# Reading a nanobody interface, mutation by mutation

The target is a thioredoxin-like fold domain-containing protein from Caldilinea aerophila: MKQAAPLQLKVYVTPHCFNCDYAMEIAETVRRRYPHVAVQVIDLSDPQEPRPEIVFATPTYLLNGCVWSLGNPSQQQIEKTFGRVAEHSS

The starting binder is a nanobody (VHH): DVQLVESGGGSVQAGGSLRLSCAASGRTSGIEARAWFRQAPGKEREFVVAIDLSDGSTSYADSVKGRFTISVDNAKDTVYLQMNSLKPEDTAVYYCAALAYDPDTGLMPLYWGLGTQVTVSS

Predicted starting complex, target first:
């Protein structure tokens, strides 16, 4: 059925992080505009959430386990990554 | 790609100081963050400090706060770790790391140095 792993975007935040309110808006925007992307917001103040070694600060965006954006991405970066990359017709 | 080379390790008595350096070469213009980790024998690698190069913000492990300071010389693509009030439990191999943008993937993989030994004698 499934031929490739789905895109997973994990957005790491903390409750008192200055830029994390905007990161939550970005997460909702990606979730709404790009339904092929599984978006998860992870709050590092939750003691049950282990901090990945590569997450140094918040907000940090991981795409399939690799850092995609340190801090909040630009709208151009969002569109470049999740927008239409290729047409179905060649 | 990015290559990282640590230097400045060595042996020191408890209470002493050392300054580590980590020089970056290669595709350094894409580096967005620098960090130090350490690994004592038989232990897992642990986070020490990081600096976000976009805004200069820093994050320190609780065990080193007030004793260790990260600084950056952007002209030399080098980060430093000033380690003061050293304790025997600071004995470890210290690794520098960097998150650097890869234009081929659009992602920032984590690059590692080879490590430098720090030994603190009681």
């Amino acid at each position: 059925m499934k031929q490739a792993a789905p895109l997973q975007l994990k957005v790491y935040v903390t409750p008192h992080c200055f830029n994390c309110d905007y990161a939550m808006e970005i997460a909702e925007t990606v979730r709404r505009r790009y339904p092929h992307v599984a978006v998860q917001v992870i709050d590092l103040s939750d003691p049950q959430e282990p901090r990945p070694e590569i997450v140094f600060a918040t907000p940090t965006y991981l795409l399939n386990g690799c850092v995609w954006s340190l801090g909040n991405p630009s709208q151009q970066q969002i569109e470049k990554t999740f927008g239409r990359v290729a047409e179905h017709s060649s | 790609d990015v290559q990282l080379v640590e230097s400045g390790g060595g042996s020191v008595q408890a209470g002493g100081s050392l300054r580590l350096s980590c020089a970056a070469s290669g595709r350094t213009s894409g580096i967005e963050a620098r960090a130090w980790f350490r690994q004592a024998p038989g232990k897992e690698r642990e986070f020490v400090v990081a600096i976000d190069l976009s805004d200069g913000s820093t994050s320190y492990a609780d065990s080193v706060k007030g004793r260790f300071t990260i600084s950056v010389d952007n002209a030399k693509d080098t980060v430093y770790l000033q380690m003061n009030s050293l304790k025997p439990e600071d004995t470890a191999v210290y690794y520098c790391a960097a998150l650097a943008y890869d234009p081929d993937t659009g992602l920032m993989p984590l690059y590692w140095g080879l490590g430098t030994q720090v030994t603190v004698s009681s």

Residues are numbered sequentially along each chain, not by an antibody scheme. The site combines a target loop, carrying Glu53, Ile54 and Phe56, with strand residues Leu63 and Cys66 to Leu70. The binder's CDR3 lies along the strand, while residues from all three CDRs and the framework gather around Phe56. Framework Arg45 forms a salt bridge with the target's Glu53.

Every structure and outcome here is computed, not measured. Each candidate is compared with the parent, the best design up to that point, and all mutations are in the binder.

## 1. M108I

How does predicted affinity change with M108I? It falls sharply.

In CDR3, Met108 makes a backbone-to-backbone hydrogen bond with the target's Val67 and rests against Val67 and Ser69. Isoleucine is also hydrophobic, but shorter and branched near the backbone. The candidate cannot be placed reliably on the target, so no new contacts explain the loss. The starting design remains the parent.

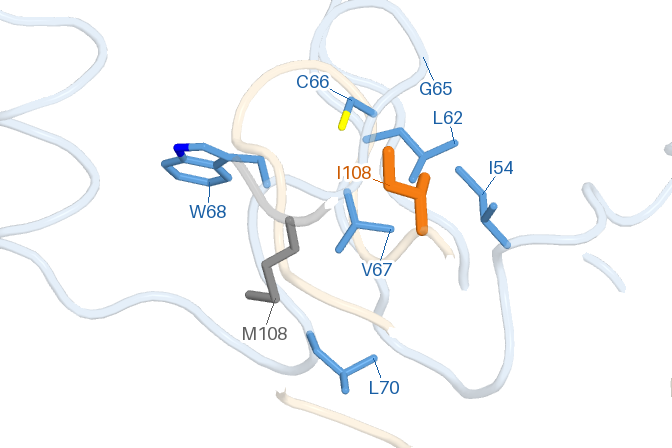
M108I laid onto the parent's pose, with the old side chain gray, the new one orange and target residues, including Val67, Trp68 and Leu70, blue. The close-ups each come from a single predicted structure, whose polar contacts are dashed; a bond that most other predictions lack is treated as absent in the text.

## 2. L110W

Is L110W predicted to make this a weaker binder? No, a stronger one.

CDR3's Leu110 touches the target's Ile54, whereas tryptophan reaches both Ile54 and Phe56, and its broad ring probably covers this hydrophobic loop better. Elsewhere, binder Ser59 gains a hydrogen bond to the Phe56 backbone and Pro109 meets the target's Cys66, while Ala35 and Leu99 lose touch with Phe56. This candidate becomes the parent.

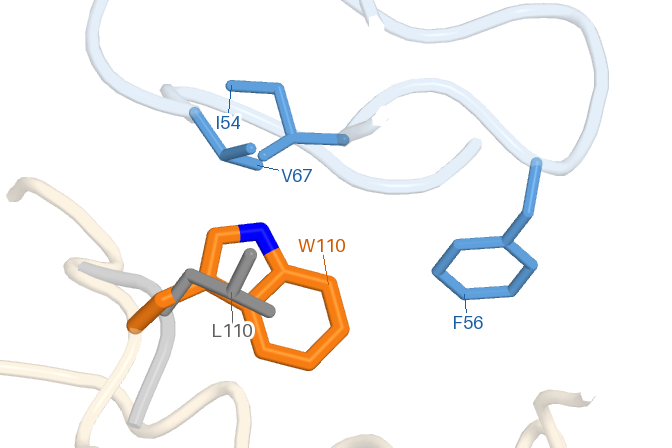
L110W beside the target's Ile54, Phe56 and Val67.

## 3. S59I/T105L/W110F

Does S59I/T105L/W110F make a better binder in the model? No, a far worse one.

Isoleucine lacks the hydroxyl with which CDR2's Ser59 can bond to the target's Phe56 backbone, and phenylalanine offers Ile54 and Phe56 less surface than Trp110. Thr105, in CDR3, has no lasting target contact to lose. No dependable complex emerges, and the blame cannot be divided among the mutations.

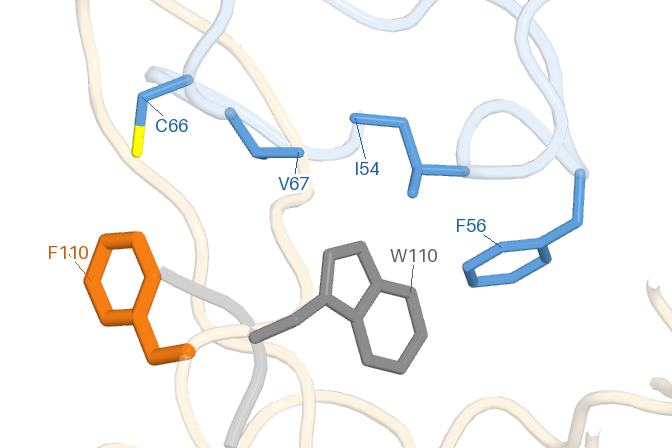
W110F laid onto the parent's pose, near the target's Ile54, Phe56, Cys66 and Val67.

## 4. M108I

If M108I were made with Trp110 present, would predicted binding suffer? Yes, severely.

Met108 still lies against the target's Val67 and Ser69, and replacing it again leaves the binder's position uncertain. Isoleucine keeps the backbone groups needed to bond with Val67, so the trouble may be how its shape fits these particular neighbors.

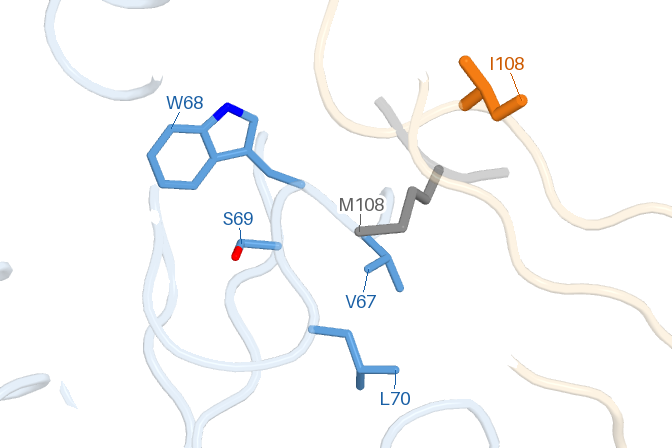
M108I laid onto the parent's pose, along target residues Val67 to Leu70.

## 5. L99Y

What happens to predicted affinity with L99Y? It drops steeply.

Leu99, in CDR3, makes a hydrophobic contact with the target's Val67. Tyrosine adds a rigid ring and a hydroxyl, and the model finds no convincing way to dock the result. One possibility is crowding, since this parent already has bulky Trp110 on the same part of the target.

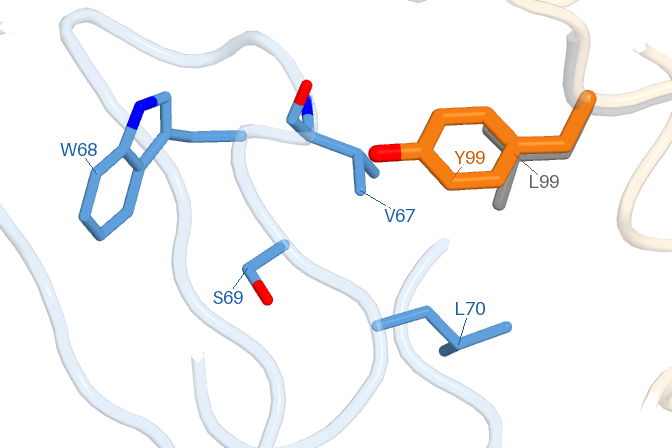
L99Y laid onto the parent's pose, near the target's Val67, Trp68, Ser69 and Leu70.

## 6. M108W

Is M108W expected to weaken binding? Yes, greatly.

Flexible Met108 gives way to the largest aromatic side chain, and no trustworthy binding mode remains. The double ring may be too broad to sit by the target's Val67 and Ser69 while the backbones stay paired.

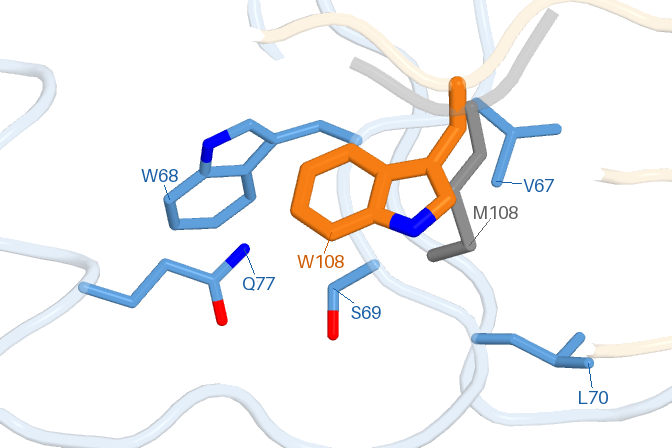
M108W laid onto the parent's pose, with target residues Val67 to Leu70 and Gln77.

## 7. D52V/M108I/W110L

Does D52V/M108I/W110L improve predicted binding? No, it makes it much worse.

The binder adopts a different pose. In CDR2, Asp52 only grazes the target's Leu70, while Val52 lies against Phe56. However, Ile108 loses the backbone bond to Val67 and merely brushes Leu70 and Gly71, and Leu110 keeps none of tryptophan's hold on Ile54 and Phe56. The new contact seems poor compensation for displacing CDR3.

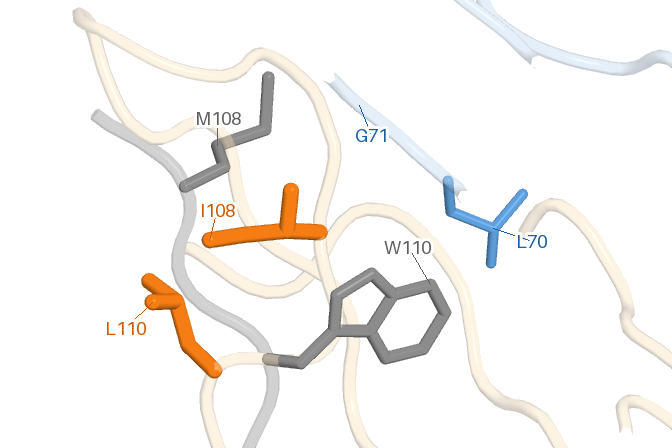
M108I and W110L near the target's Leu70 and Gly71, with the parent laid onto the new pose.

## 8. A50P/L99I/G106R

Would A50P/L99I/G106R harm binding in the model? Yes, badly.

CDR2's Ala50 touches the target's Phe56, Leu99 touches Val67, and CDR3's Gly106 skims Trp68. Proline removes a backbone hydrogen-bond donor, isoleucine shifts a branch, and arginine adds bulk and charge. Any of these could account for the candidate's lack of a well-defined pose.

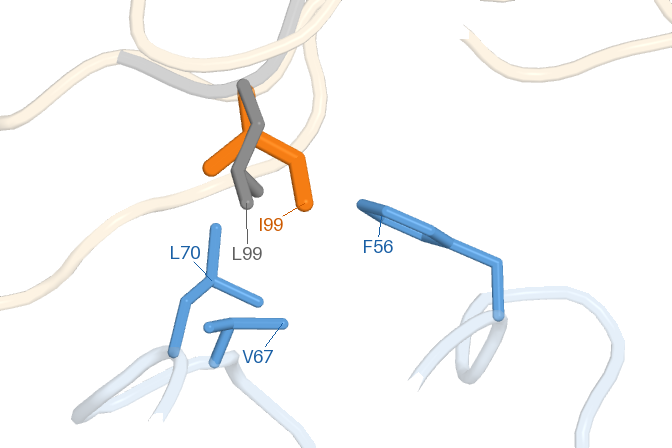
L99I among the target's Phe56, Val67 and Leu70.

## 9. S59H/L99A/T105D

Describe the effect of S59H/L99A/T105D on predicted affinity. It falls a long way.

Histidine puts a ring where Ser59 bonds to the target's Phe56 backbone, alanine removes most of the side chain that meets Val67, and aspartate charges a position with no persistent contact. Disturbing both loop and strand contacts is a plausible cause, but the complex is too uncertain to confirm it.

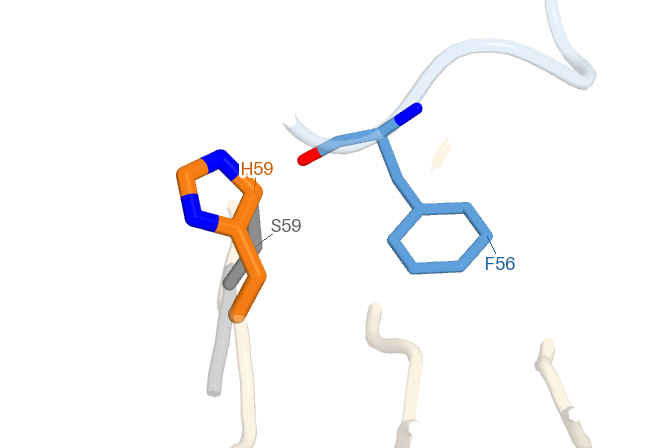
S59H next to the target's Phe56.

## 10. L107F

Does L107F give a weaker binder by prediction? Yes, a far weaker one.

Leu107, in CDR3, nestles among the target's Leu63, Cys66 and Trp68. Phenylalanine is just as suited to nonpolar surroundings, yet the binder no longer docks reliably. This suggests that the patch selects for shape, and a larger, flat ring fits poorly.

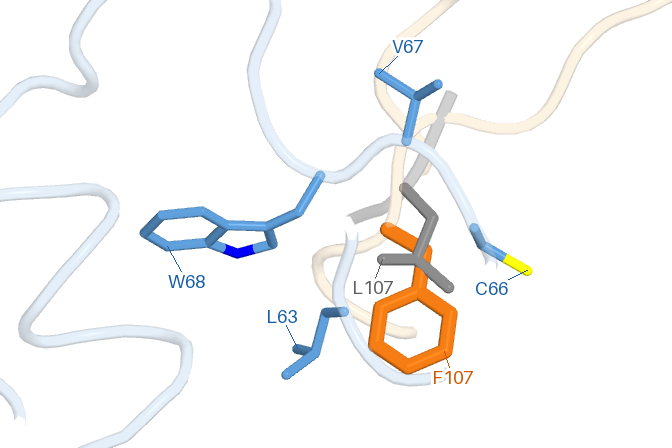
L107F with the target's Leu63, Cys66, Val67 and Trp68.

## 11. M108Y

Is M108Y predicted to make a better binder? No, it is about the same.

Tyr108 preserves methionine's backbone bond and side-chain contact with the target's Val67, and trades Ser69 for Trp68. Binder Arg45 also gains packing against Glu53. An aromatic ring can therefore be accommodated here, apparently as an even exchange. The parent keeps Met108.

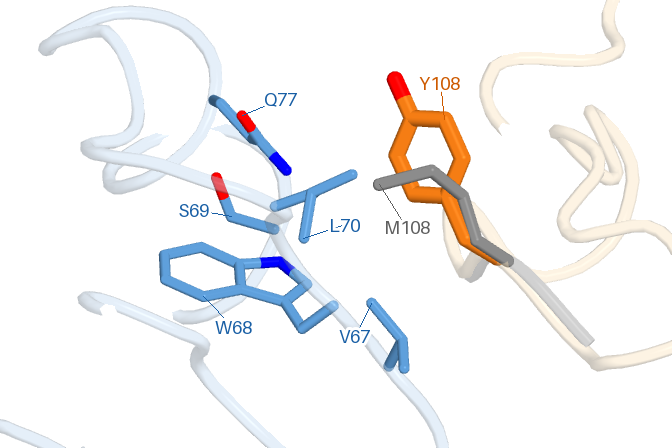
M108Y beside target residues Val67 to Leu70 and Gln77.

## 12. D52E

If D52E were made, would predicted binding suffer? No, it would improve.

Asp52 has only a glancing contact with the target's Leu70. Glutamate carries the same charge on a longer side chain and lies against Phe56, so the gain probably comes from reach. Framework Phe37 also picks up the target's Ile54. The new parent carries Glu52 and Trp110.

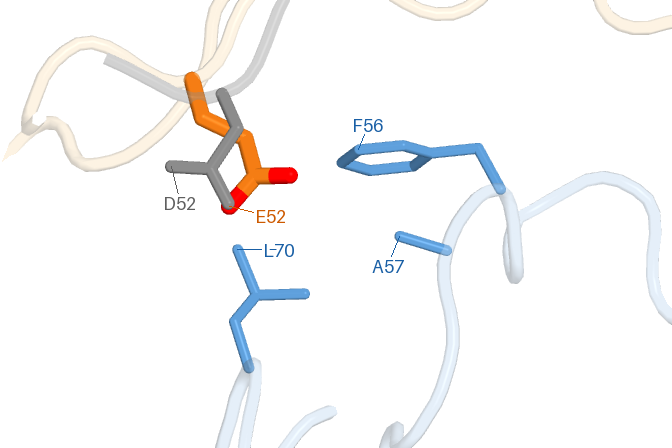
D52E near the target's Phe56, Ala57 and Leu70.

## 13. P109W

How does predicted affinity respond to P109W? It falls heavily.

Pro109 touches the target's Cys66 and directly follows the CDR3 residue that bonds with Val67. With tryptophan, no credible pose is found. Proline may hold this stretch in shape, or the large ring may simply lack room.

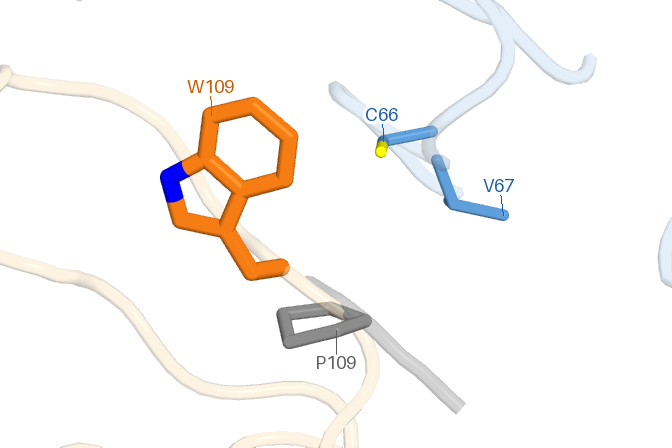
P109W beside the target's Cys66 and Val67.

## 14. W110F

Does W110F weaken binding in the model? Yes, it does.

Phe110 still meets the target's Ile54 and Phe56, as tryptophan does. The losses appear elsewhere: binder Phe37 leaves Ile54, and Glu52 leaves Phe56. In this parent, the smaller ring seems to support the surrounding contacts less well, so Trp110 stays.

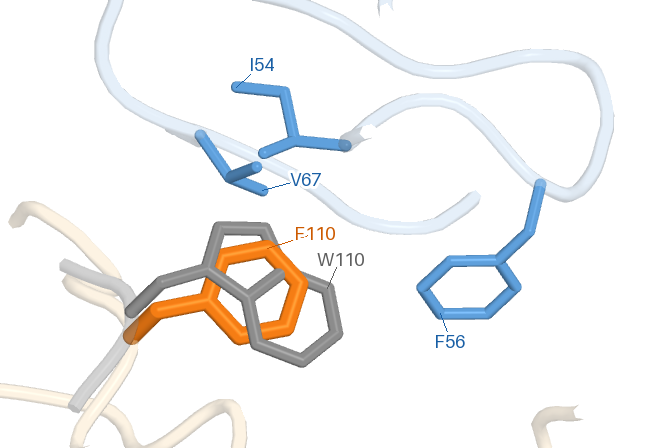
W110F with the target's Ile54, Phe56 and Val67.

## 15. G106F

Is G106F expected to give a better binder? No, it makes little difference.

Gly106 hardly reaches the target's Trp68. Phenylalanine extends to Lys80 on a target helix, where a ring can rest on lysine's hydrocarbon stem. Meanwhile binder Phe37 loses Ile54, and the gain and loss may cancel. Gly106 is retained.

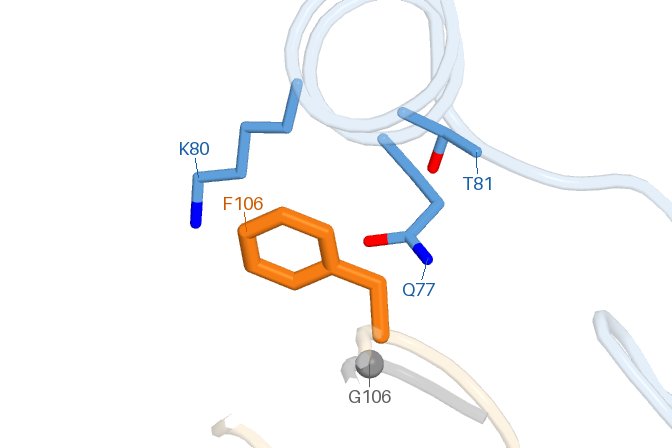
G106F near the target's Gln77, Lys80 and Thr81.

## 16. A50I/G106L/L107I

Would predicted binding suffer from A50I/G106L/L107I? Yes, greatly.

Isoleucine enlarges Ala50 against the target's Phe56, leucine adds bulk near Trp68, and Ile107 changes the branching offered to Leu63, Cys66 and Trp68. The model cannot settle on a complex. Since position 106 tolerates phenylalanine, positions 50 and 107 are the likelier culprits, though none of these mutations is tested alone.

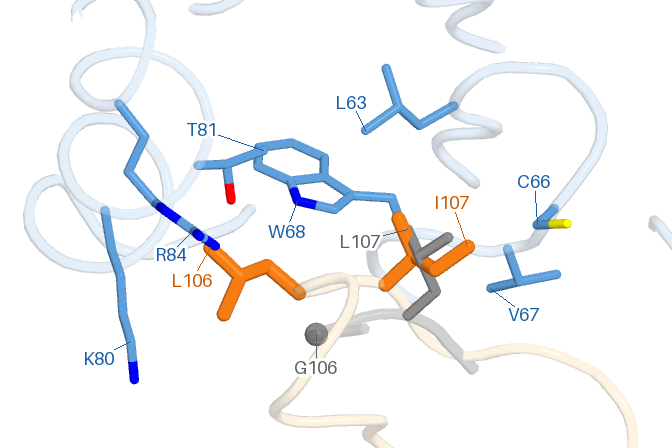
L107I and G106L with target residues including Leu63, Cys66, Trp68 and Lys80.

## 17. L99Y/M108I/W110V

Describe the change in predicted affinity from L99Y/M108I/W110V. It rises sharply.

In the current parent, Leu99 touches the target's Val67 and Leu70. Tyr99 keeps these, adds Ile54 and Phe56, and hydrogen-bonds to the Ile54 backbone, linking strand and loop. Ile108 preserves the backbone bond and packing with Val67 while swapping Ser69 for Trp68. Val110 holds Ile54 but gives up tryptophan's contact with Phe56. Binder Ala33 gains Phe56 and Trp112 gains Glu53, while Phe37 loses Ile54.

L99Y and M108I each fare badly alone in earlier parents. Shrinking residue 110 plausibly opens room for tyrosine, but Glu52 is also present now, and no single mutation can take the credit. This candidate becomes the parent.

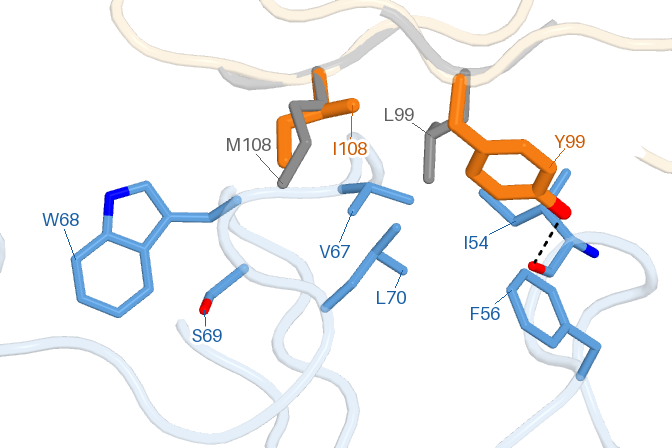
M108I and L99Y with the target's Ile54, Phe56 and Val67 to Leu70.

## 18. Y99G/Y101G/L107N

Is Y99G/Y101G/L107N predicted to make a weaker binder? Yes, much weaker.

Glycine erases Tyr99's link between the target's loop and strand, along with CDR3 Tyr101's faint contact with Lys80. Polar asparagine replaces Leu107 against nonpolar Leu63, Cys66 and Trp68. The binder has no reliable placement, probably because so much hydrophobic surface disappears at once.

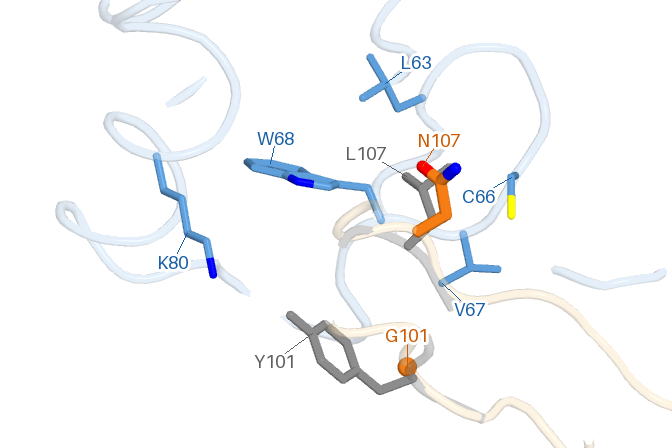
L107N and Y101G laid onto the parent's pose, near the target's Leu63, Cys66, Trp68 and Lys80.

## 19. E52Q/Y99L/I108K

Does E52Q/Y99L/I108K make a better binder in the model? No, a much poorer one.

The pose changes. Gln52 still meets the target's Phe56, but Leu99 retains only Phe56 from tyrosine's contacts and has no hydroxyl to offer Ile54. Charged Lys108 loses the Val67 backbone bond and the packing with Val67 and Trp68, just brushing Leu70. The CDR3 losses are the likely cause, although the mutations are not separated. The parent stands.

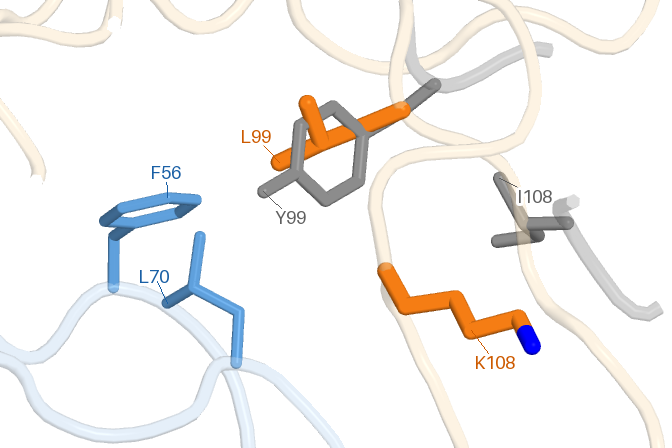
Y99L and I108K near the target's Phe56 and Leu70, with the parent laid onto the new pose.

## The best design and what the target wants

Candidate 17 is the best overall, with a confidently modeled interface and far better predicted binding than the start. It differs from the start by D52E/L99Y/M108I/L110V: DVQLVESGGGSVQAGGSLRLSCAASGRTSGIEARAWFRQAPGKEREFVVAIELSDGSTSYADSVKGRFTISVDNAKDTVYLQMNSLKPEDTAVYYCAAYAYDPDTGLIPVYWGLGTQVTVSS

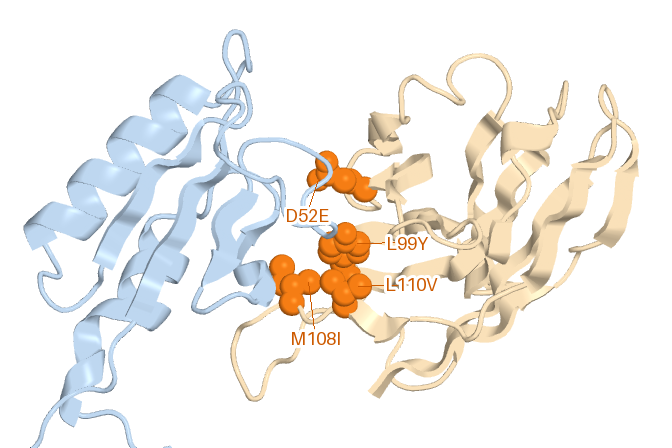
The final complex, with the target pale blue, the binder pale orange and side chains that differ from the start as orange spheres.

On the target's loop, the predictions favor enclosing Phe56 with binder Ala33, Phe47, Ala50 and Tyr99, joined by glutamate at 52, which reaches farther than aspartate. Framework Phe37, Arg45 and Trp112 attend to the target's Glu53, with arginine supplying the complementary charge.

Along the strand, they favor leucine at binder position 107, proline at 109, and a residue at 108 that packs against the target's Val67 while keeping the backbone bond. Methionine, tyrosine and isoleucine can each do so, given suitable neighbors.

Positions 99, 108 and 110 are best chosen together. Tryptophan is the best residue tried at 110 alongside Leu99 and Met108, but the strongest predicted combination is Tyr99, spanning loop and strand, with Ile108 and small Val110.

The predictions argue against phenylalanine at 107, tryptophan at 108 or 109, and combinations that pull CDR3 off Val67. Candidates that change Ala50 or Ser59 also fare poorly, though always with other mutations present, and reaching the target's Lys80 from position 106 brings no clear gain.